# Nanobody mutations against an Enterobacter FimD/PapC C-terminal domain

The site on this FimD/PapC C-terminal domain-containing protein from Enterobacter poses a problem of mixed chemistry. Short strands offer nonpolar side chains and exposed backbone, with charged residues close by. A binder has to cover the greasy surface while satisfying the polar groups it buries.

Target sequence: MGYRQIATRAGNDIAGILRTPAGTPPLGAIVHLLESDQQIGMVADEGHVWLGAVEPEQQFRVTWGDNQQCRFSLPSHLENSMQLILPCQ

Starting nanobody: QVQLQESGGGLVQAGGSLRLSCAASGRTDGIYSVGWFRQAPGKEREFVAAISWSGGSTNYADSVKGRFTISRDNAKNTVYLQMNSLKPEDTAVYYCAAFVRTRSGGTDEYWGQGTQVTVSS

The predicted pose of the binder on its target:
């Protein structure tokens, strides 16, 4: 096993809870960056997500099931260690 | 890092059953969920089922609800997919994936090599 070079990461690390009008996206829903469509995580129990290296106002798309999705955006001010309630519509 | 090893795939007639296993090893202390995905030839990989690592929640794709059951055995760090009432359209390579919190607070994905499931009519 080699060593890993520590790299400085831009952005913030955010713990969030996604909320939809019907509740939460289900466990297993996939979170994508809206602009690039890159997968960056999966929705856990009760709508929880952990998103690293994200920036204020960045937008995301969450997909699940047969053509179901919602979108959310990060607020204009981000604080690490804060749990955010993120409307996903 | 996490290593995943799938097993239990094979050839089965329609209406039959198979049980897939996904054994996790390595640094498993950050896993928060495990999912099963599948990919048929010429198609995109699709979600099949997921289970929280705590064991409290599950979710299934509509196409498999009522037929497949995901479960886990924390003592063995193993997640199972029980597949009943199999149909030819379930034919695919099945992958397990672990979703792991990183030190920075994001998520890393780790994938197994896949196991072939073939359902003959």
């Amino acid at each position: 096993m080699g060593y890993r070079q520590i790299a400085t990461r831009a952005g913030n690390d955010i713990a969030g809870i996604l909320r939809t009008p019907a509740g939460t996206p289900p466990l297993g829903a996939i979170v994508h960056l809206l602009e690039s469509d890159q997968q960056i995580g999966m929705v856990a129990d009760e709508g929880h997500v952990w998103l690293g290296a994200v920036e204020p106002e960045q937008q995301f798309r969450v997909t699940w099931g047969d053509n179901q999705q919602c979108r959310f955006s990060l607020p204009s001010h981000l604080e690490n260690s804060m749990q955010l309630i993120l409307p996903c519509q | 890092q996490v290593q995943l090893q799938e097993s239990g795939g094979g050839l089965v007639q329609a209406g039959g059953s198979l049980r897939l296993s996904c054994a996790a090893s390595g640094r498993t202390d950050g896993i928060y969920s495990v999912g099963w995905f599948r990919q048929a030839p010429g198609k995109e990989r699709e979600f099949v089922a997921a289970i929280s690592w705590s064991g409290g929640s599950t979710n299934y794709a509509d196409s498999v609800k009522g037929r497949f059951t995901i479960s886990r055995d924390n003592a063995k760090n193993t997640v199972y997919l029980q597949m009943n009432s199999l149909k030819p359209e379930d034919t695919a390579v099945y992958y397990c994936a672990a979703f792991v919190r990183t030190r920075s607070g994001g998520t890393d994905e780790y994938w197994g090599q896949g196991t072939q499931v073939t359902v003959s009519s």

Numbering runs sequentially along each chain, without an antibody scheme. All structures and outcomes were computed rather than measured, with each effect judged by comparing the scores of modelled interfaces.

Initially, the nanobody's CDR1 lay against target M42, A44 and W50, its CDR2 against target L27 and D45, and its CDR3 against the stretch from Q39 to M42 and W50. Each variant was compared with the baseline, the best design up to that point. All mutations are in the nanobody.

## 1. Y32R, N59L, R101L

Y32R, N59L and R101L together were predicted to weaken binding greatly. Y32 and R101 had both rested on target W50, while Y32 and N59 had hydrogen-bonded to the backbone of target M42 and L27, respectively. Leucine's side chain cannot make such a bond, but with no reliable pose the cause remained open.

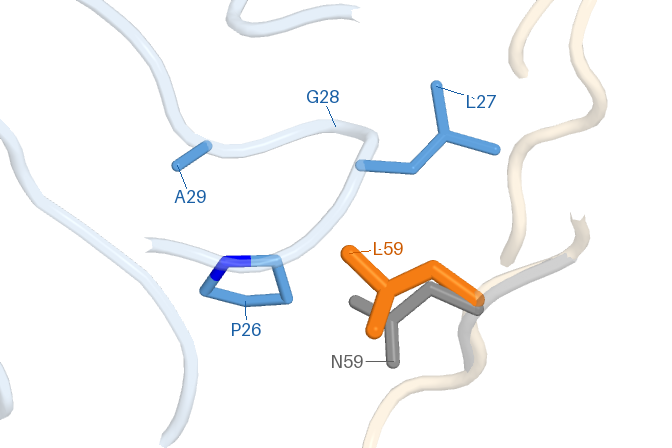
N59L laid onto the baseline pose near target P26, L27 and G28, with the old side chain gray, the new one orange and target residues blue. The close-ups each come from a single predicted structure, whose polar contacts are dashed; only those that persist from model to model count as bonds in the text.

## 2. G55K, F99Y

G55K with F99Y was computed to be favorable and became the baseline. In CDR2, glycine had made no lasting contact, whereas K55 lay against target D45 and formed a salt bridge with E46. In CDR3, Y99 kept the contact with target M42 and added G41. Charge pairing and broader ring packing may both have helped.

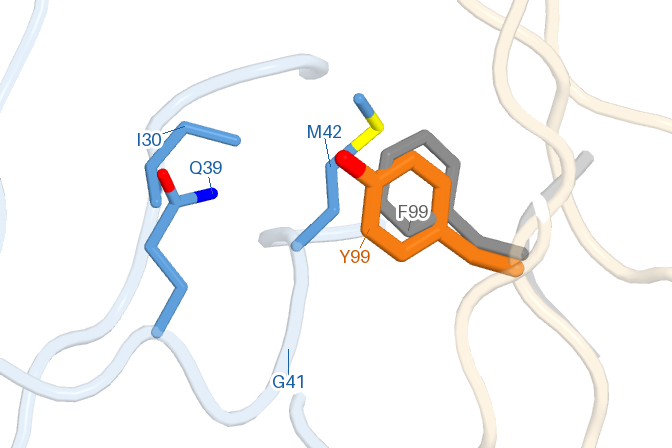
F99Y beside target I30, Q39, G41 and M42.

## 3. G35I, S52N, S104N

The variant carrying G35I, S52N and S104N was far inferior by the score. No dependable pose emerged. G35 had grazed target M42, so isoleucine may have been too bulky there. The serines had supplied hydrogen bonds, S52 to target D45 and S104 to target R9 and D13.

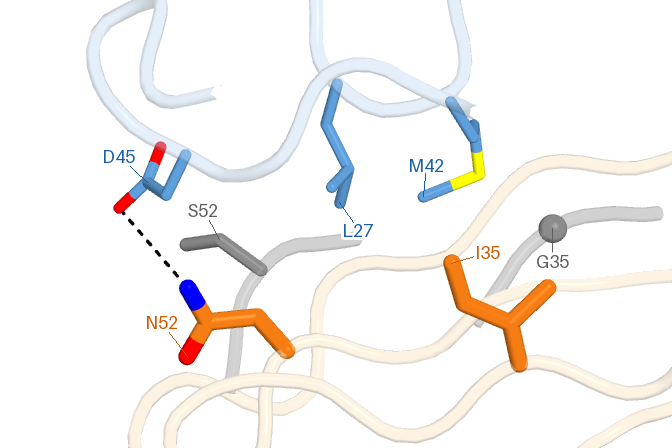
S52N and G35I near target L27, M42 and D45.

## 4. A50G, S57V, G106N

Combining A50G, S57V and G106N was computed to be highly unfavorable. The placement became uncertain. The mutations removed the methyl group resting on target L27 and the hydroxyl bonded to target D45, and enlarged a glycine that had skimmed target W50, L51 and G52.

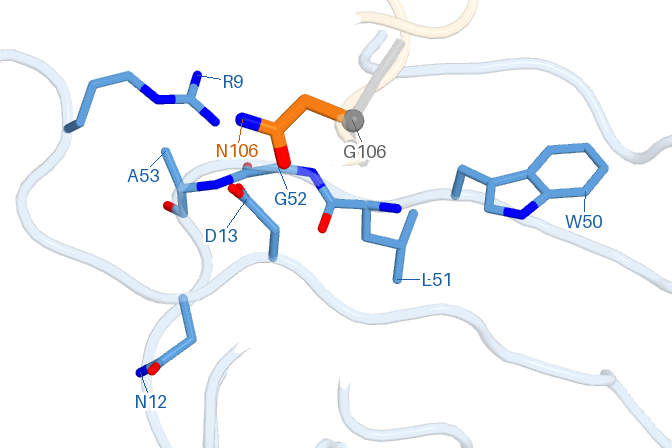
G106N laid onto the baseline pose near target W50, L51 and G52.

## 5. S33V, S52D, S104R

S33V, S52D and S104R were jointly predicted to strengthen binding and were carried forward. V33 turned a glancing contact into nonpolar packing against target L27, M42 and A44. R104 replaced serine's hydrogen bonds with a salt bridge to target D13. D52 stayed against target L27 and hydrogen-bonded to the backbone of D45, although this brought two negative charges close together. Neighboring K55 may have eased that repulsion.

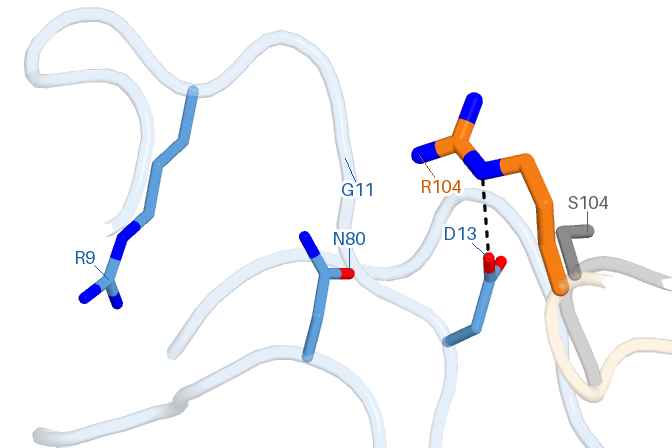
S104R among target R9, G11, D13 and N80.

## 6. Y32K, V33L, N59P

A large loss of binding was predicted for Y32K, V33L and N59P. The complex could not be placed reliably. Lysine lacks the ring that had covered target A44 and W50, leucine needs more room than valine beside target M42, and proline cannot donate N59's hydrogen bond to target L27.

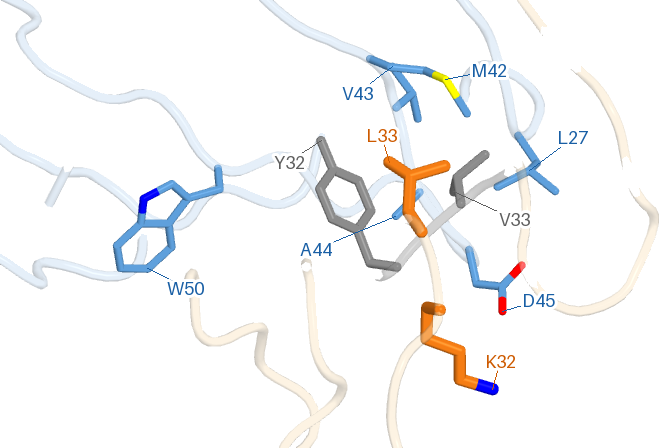
V33L and Y32K near target L27, M42, A44 and W50.

## 7. T102E, R103S, E109Q

With T102E, R103S and E109Q in CDR3, the variant was far superior by the score and became the baseline. The contacts did not explain the gain. E102 only brushed target D13, position 103 still had no lasting partner, and Q109 gave up glutamate's hydrogen bond to target Q39. Elsewhere, S57 gained packing against target D45, but V33 lost target L27 and A44, and Y99 lost a hydrogen bond to Q39.

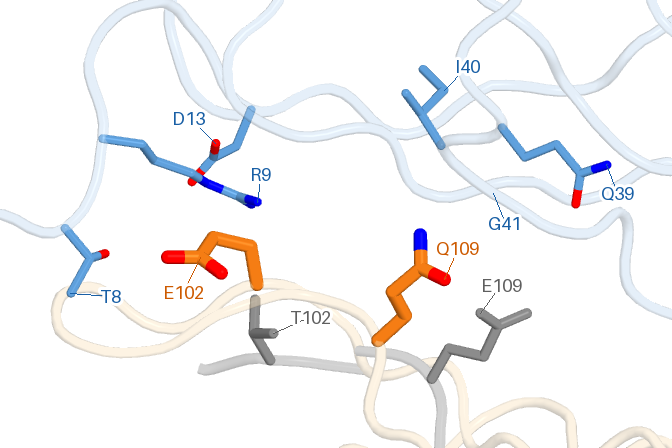
E109Q and T102E near target D13, Q39, I40 and G41.

## 8. Y32T, G35Y, Y99P

Y32T, G35Y and Y99P proved strongly unfavorable in the computation and gave no trustworthy pose. Two rings were removed, one from target A44 and W50 and one from target G41 and M42. A new ring went in at position 35, where even glycine had reached target M42, so crowding was also plausible.

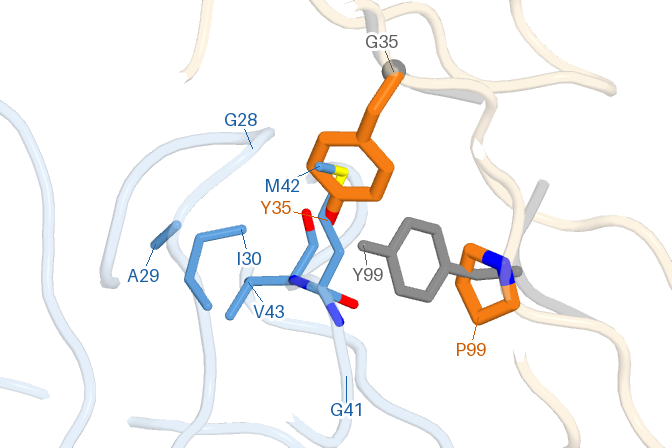
G35Y and Y99P laid onto the baseline pose near target I30, G41 and M42.

## 9. Y32F, Y99M

Y32F paired with Y99M was predicted to weaken binding sharply. Both new side chains kept their packing partners, F32 on target A44 and W50 and M99 on target G41 and M42. However, F32 lacked the hydroxyl needed for the hydrogen bond to the W50 backbone. That bond may have mattered, though the loss of the ring at position 99 could also have contributed.

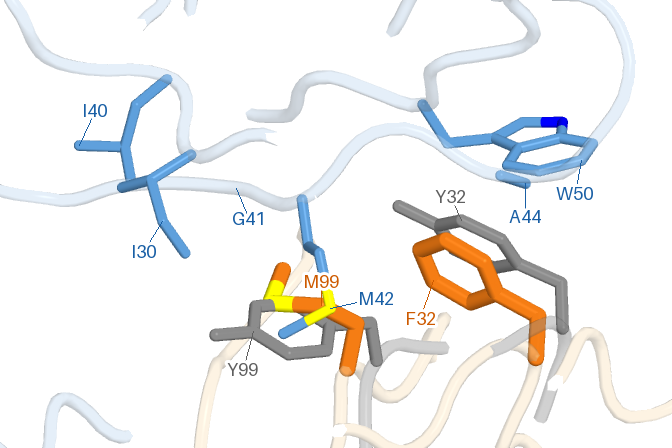
Y32F and Y99M against target G41, M42, A44 and W50.

## 10. Y32T, S57Q

By the score, Y32T with S57Q was much inferior. T32 made no lasting contact, suggesting that a hydroxyl on so short a side chain could not stand in for tyrosine's. Q57 touched target D45 without serine's hydrogen bond. The nanobody shifted, and Y99 took up packing and backbone bonding at target W50.

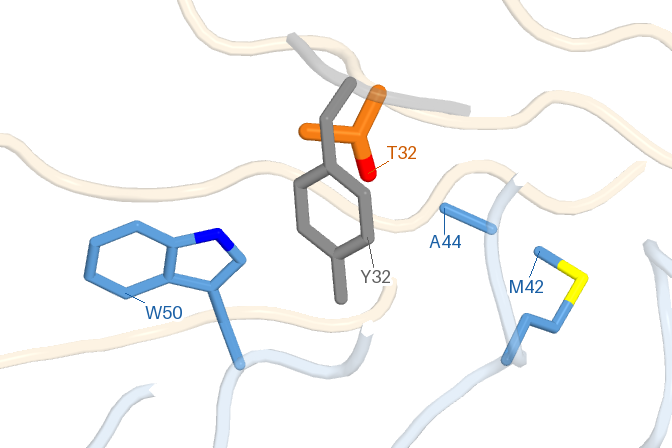
Y32T near target M42, A44 and W50.

## 11. A50Y, D52R, S57E

The CDR2 mutations A50Y, D52R and S57E were computed to be very unfavorable, with no credible pose. Arginine might have complemented target D45, but glutamate put another negative charge where S57 had bonded to it. Tyrosine may also have overfilled alanine's space against target L27.

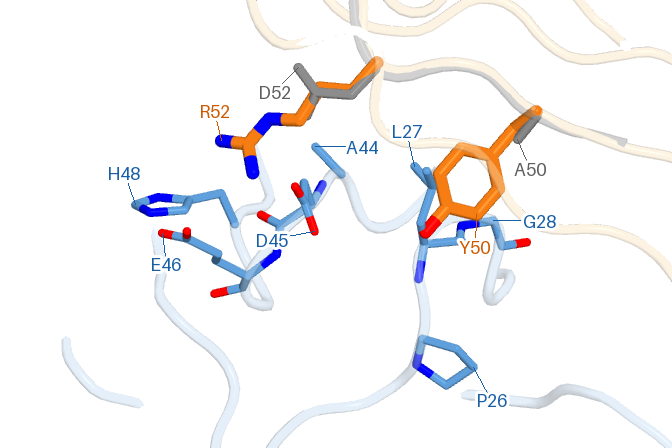
A50Y and D52R laid onto the baseline pose near target L27, D45 and E46.

## 12. Y32W, A50L

Predicted binding fell steeply with Y32W and A50L, and the pose was unresolved. Both mutations enlarged side chains already in contact, at position 32 with target A44 and W50 and at position 50 with target L27. There may have been too little room for the added bulk.

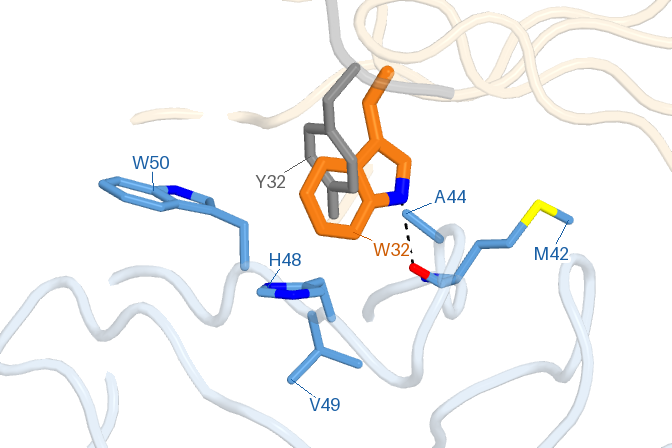
Y32W near target M42, A44, H48 and W50.

## 13. Y32R, E102D

Y32R plus E102D was markedly inferior by the score. R32 still lay on target W50 but lost tyrosine's backbone hydrogen bond and its contact with target A44. The shorter D102 no longer brushed target D13. The nanobody moved, restoring V33's contacts with target L27 and A44 while S57 lost its packing on target D45.

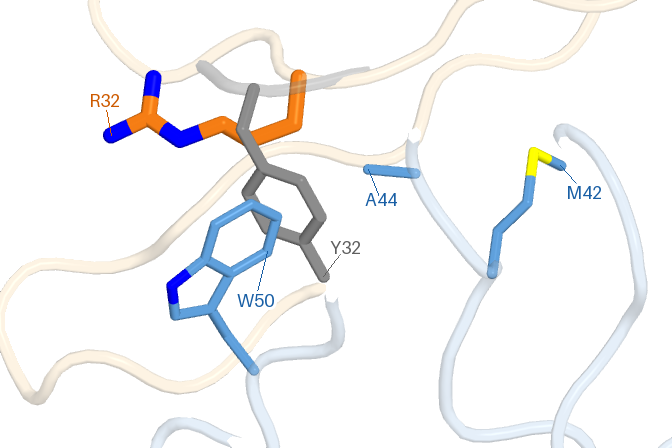
Y32R beside target M42, A44 and W50.

## 14. K55R, S57F, G106L

K55R, S57F and G106L were predicted to weaken binding substantially. R55 formed salt bridges with both target D45 and E46, but F57 could not hydrogen-bond to D45, and A50 lost target L27. L106 only grazed target A7 and R9. The extra charge pairing apparently did not offset the other changes.

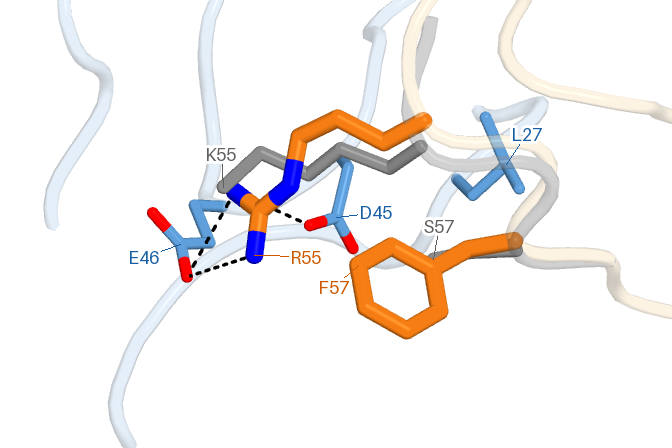
K55R and S57F near target L27, D45 and E46.

## 15. G35A, S57N, Y99R

The computation found G35A, S57N and Y99R highly unfavorable. The contacts offered no clear reason. A35 packed against target M42, N57 kept the hydrogen bond to target D45, and R99 retained target G41 and M42 while bonding to the I40 backbone. Keeping the same partners did not guarantee an equally good result.

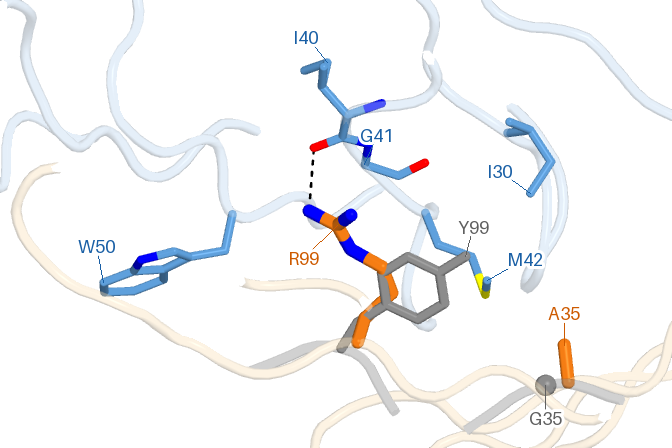
Y99R and G35A near target I40, G41 and M42.

## 16. D52S, Y99F, E102T

Restoring three starting residues through D52S, Y99F and E102T gave a variant far inferior by the score. S52 removed the like-charge pairing with target D45 and hydrogen-bonded to that residue, but no longer packed against it. F99 kept tyrosine's packing, T102 lost the light touch on target D13, and the pose shifted. At least one of the replaced residues evidently mattered in this background.

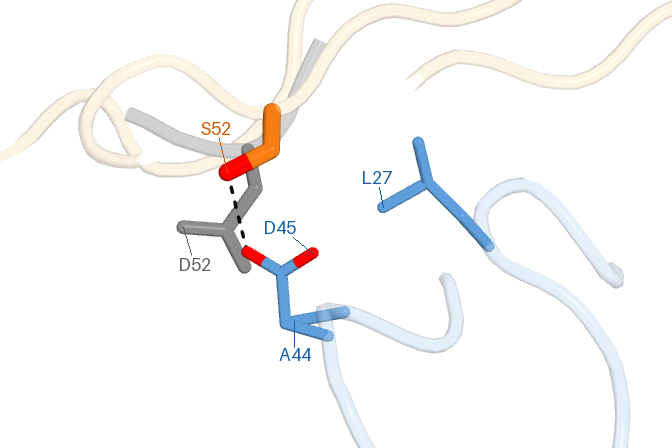
D52S beside target L27, A44 and D45.

## 17. V33M, S57M, G106Q

Much weaker binding was predicted for V33M, S57M and G106Q. M33 reached target L27 and A44 as well as M42, and the Q106 backbone bonded to target R9. However, M57 lost the hydrogen bond to target D45, Y32 lost target A44, and both A50 and D52 lost target L27. The longer methionine at position 33 may have displaced its neighbors.

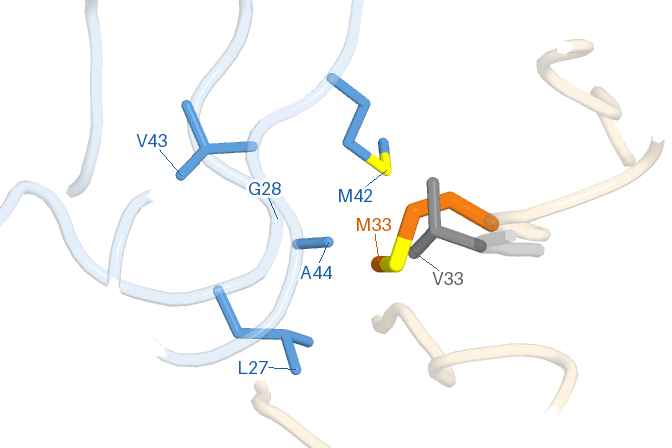
V33M against target L27, M42 and A44.

## 18. Y32W, Q109N

Y32W with Q109N was computed to be strongly unfavorable. W32 kept target A44 but lost both the packing and the hydrogen bond at target W50. N109 turned a faint contact into packing and a backbone hydrogen bond at target G41, and Y99 bonded to the W50 backbone. These gains seemingly could not replace what Y32 had provided.

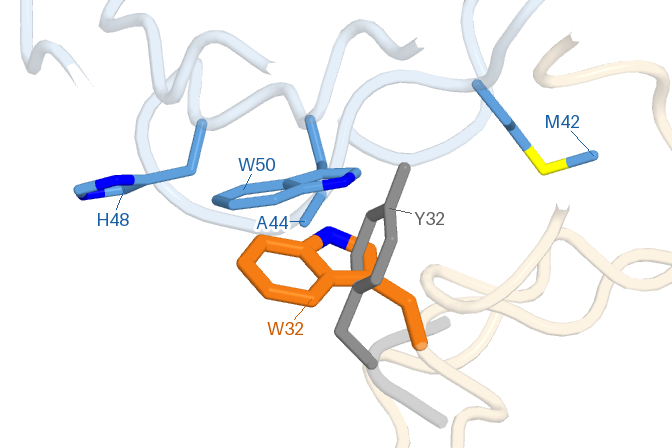
Y32W near target M42, A44, H48 and W50.

## 19. G105I, T107K

G105I and T107K were predicted to strengthen binding, and the pair was retained. Neither position had a lasting contact in the baseline, and the new ones were light: I105 with target I6, A7 and T8, and K107 with target R9. Their neighbors gained more, as the backbones of S103 and R104 bonded to target R9 and R104 packed against N12. The mutations may have worked by reshaping CDR3.

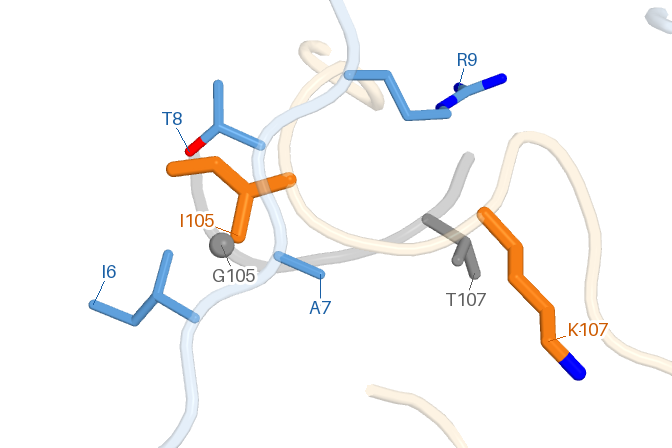
G105I and T107K near target I6, A7, T8 and R9.

## The best design and what the target favors

Variant 19 was the best overall, far superior to the start by the score and with a confidently modelled interface. It carried S33V, S52D, G55K, F99Y, T102E, R103S, S104R, G105I, T107K and E109Q.

Final nanobody: QVQLQESGGGLVQAGGSLRLSCAASGRTDGIYVVGWFRQAPGKEREFVAAIDWSKGSTNYADSVKGRFTISRDNAKNTVYLQMNSLKPEDTAVYYCAAYVRESRIGKDQYWGQGTQVTVSS

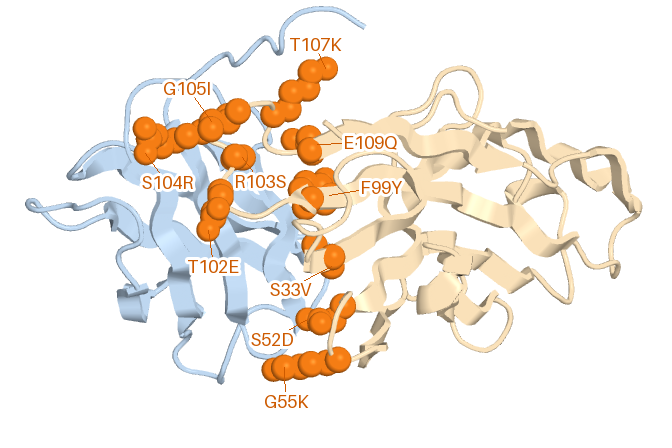
The final complex, with the target pale blue, the nanobody pale orange and side chains that differ from the start as orange spheres.

Because mutations always came in groups, the preference at any single position is an inference. The predictions favor a tyrosine at nanobody position 32, with its ring on target A44 and W50 and hydrogen bonds to the M42 and W50 backbone. Every variant that replaced it scored far worse. Around target M42, they favor nonpolar packing from V33, Y99 and framework F37 and F47, with glycine left at position 35. Target L27 appears to suit the small A50 and a backbone hydrogen bond from N59.

At target D45 and E46, the favored arrangement combines a positive K55, a small hydrogen-bonding S57 and D52 bonded to the backbone. In CDR3, it has R101 on target W50, R104 against target N12 and D13, and target R9 held by the loop backbone and a salt bridge from D108.

The predictions argue against replacing Y32 or S57 and against adding bulk at positions 35, 50 or 106. They also discourage trading this close fit for extra salt bridges or hydrogen bonds, since several variants gained such contacts and still fared much worse.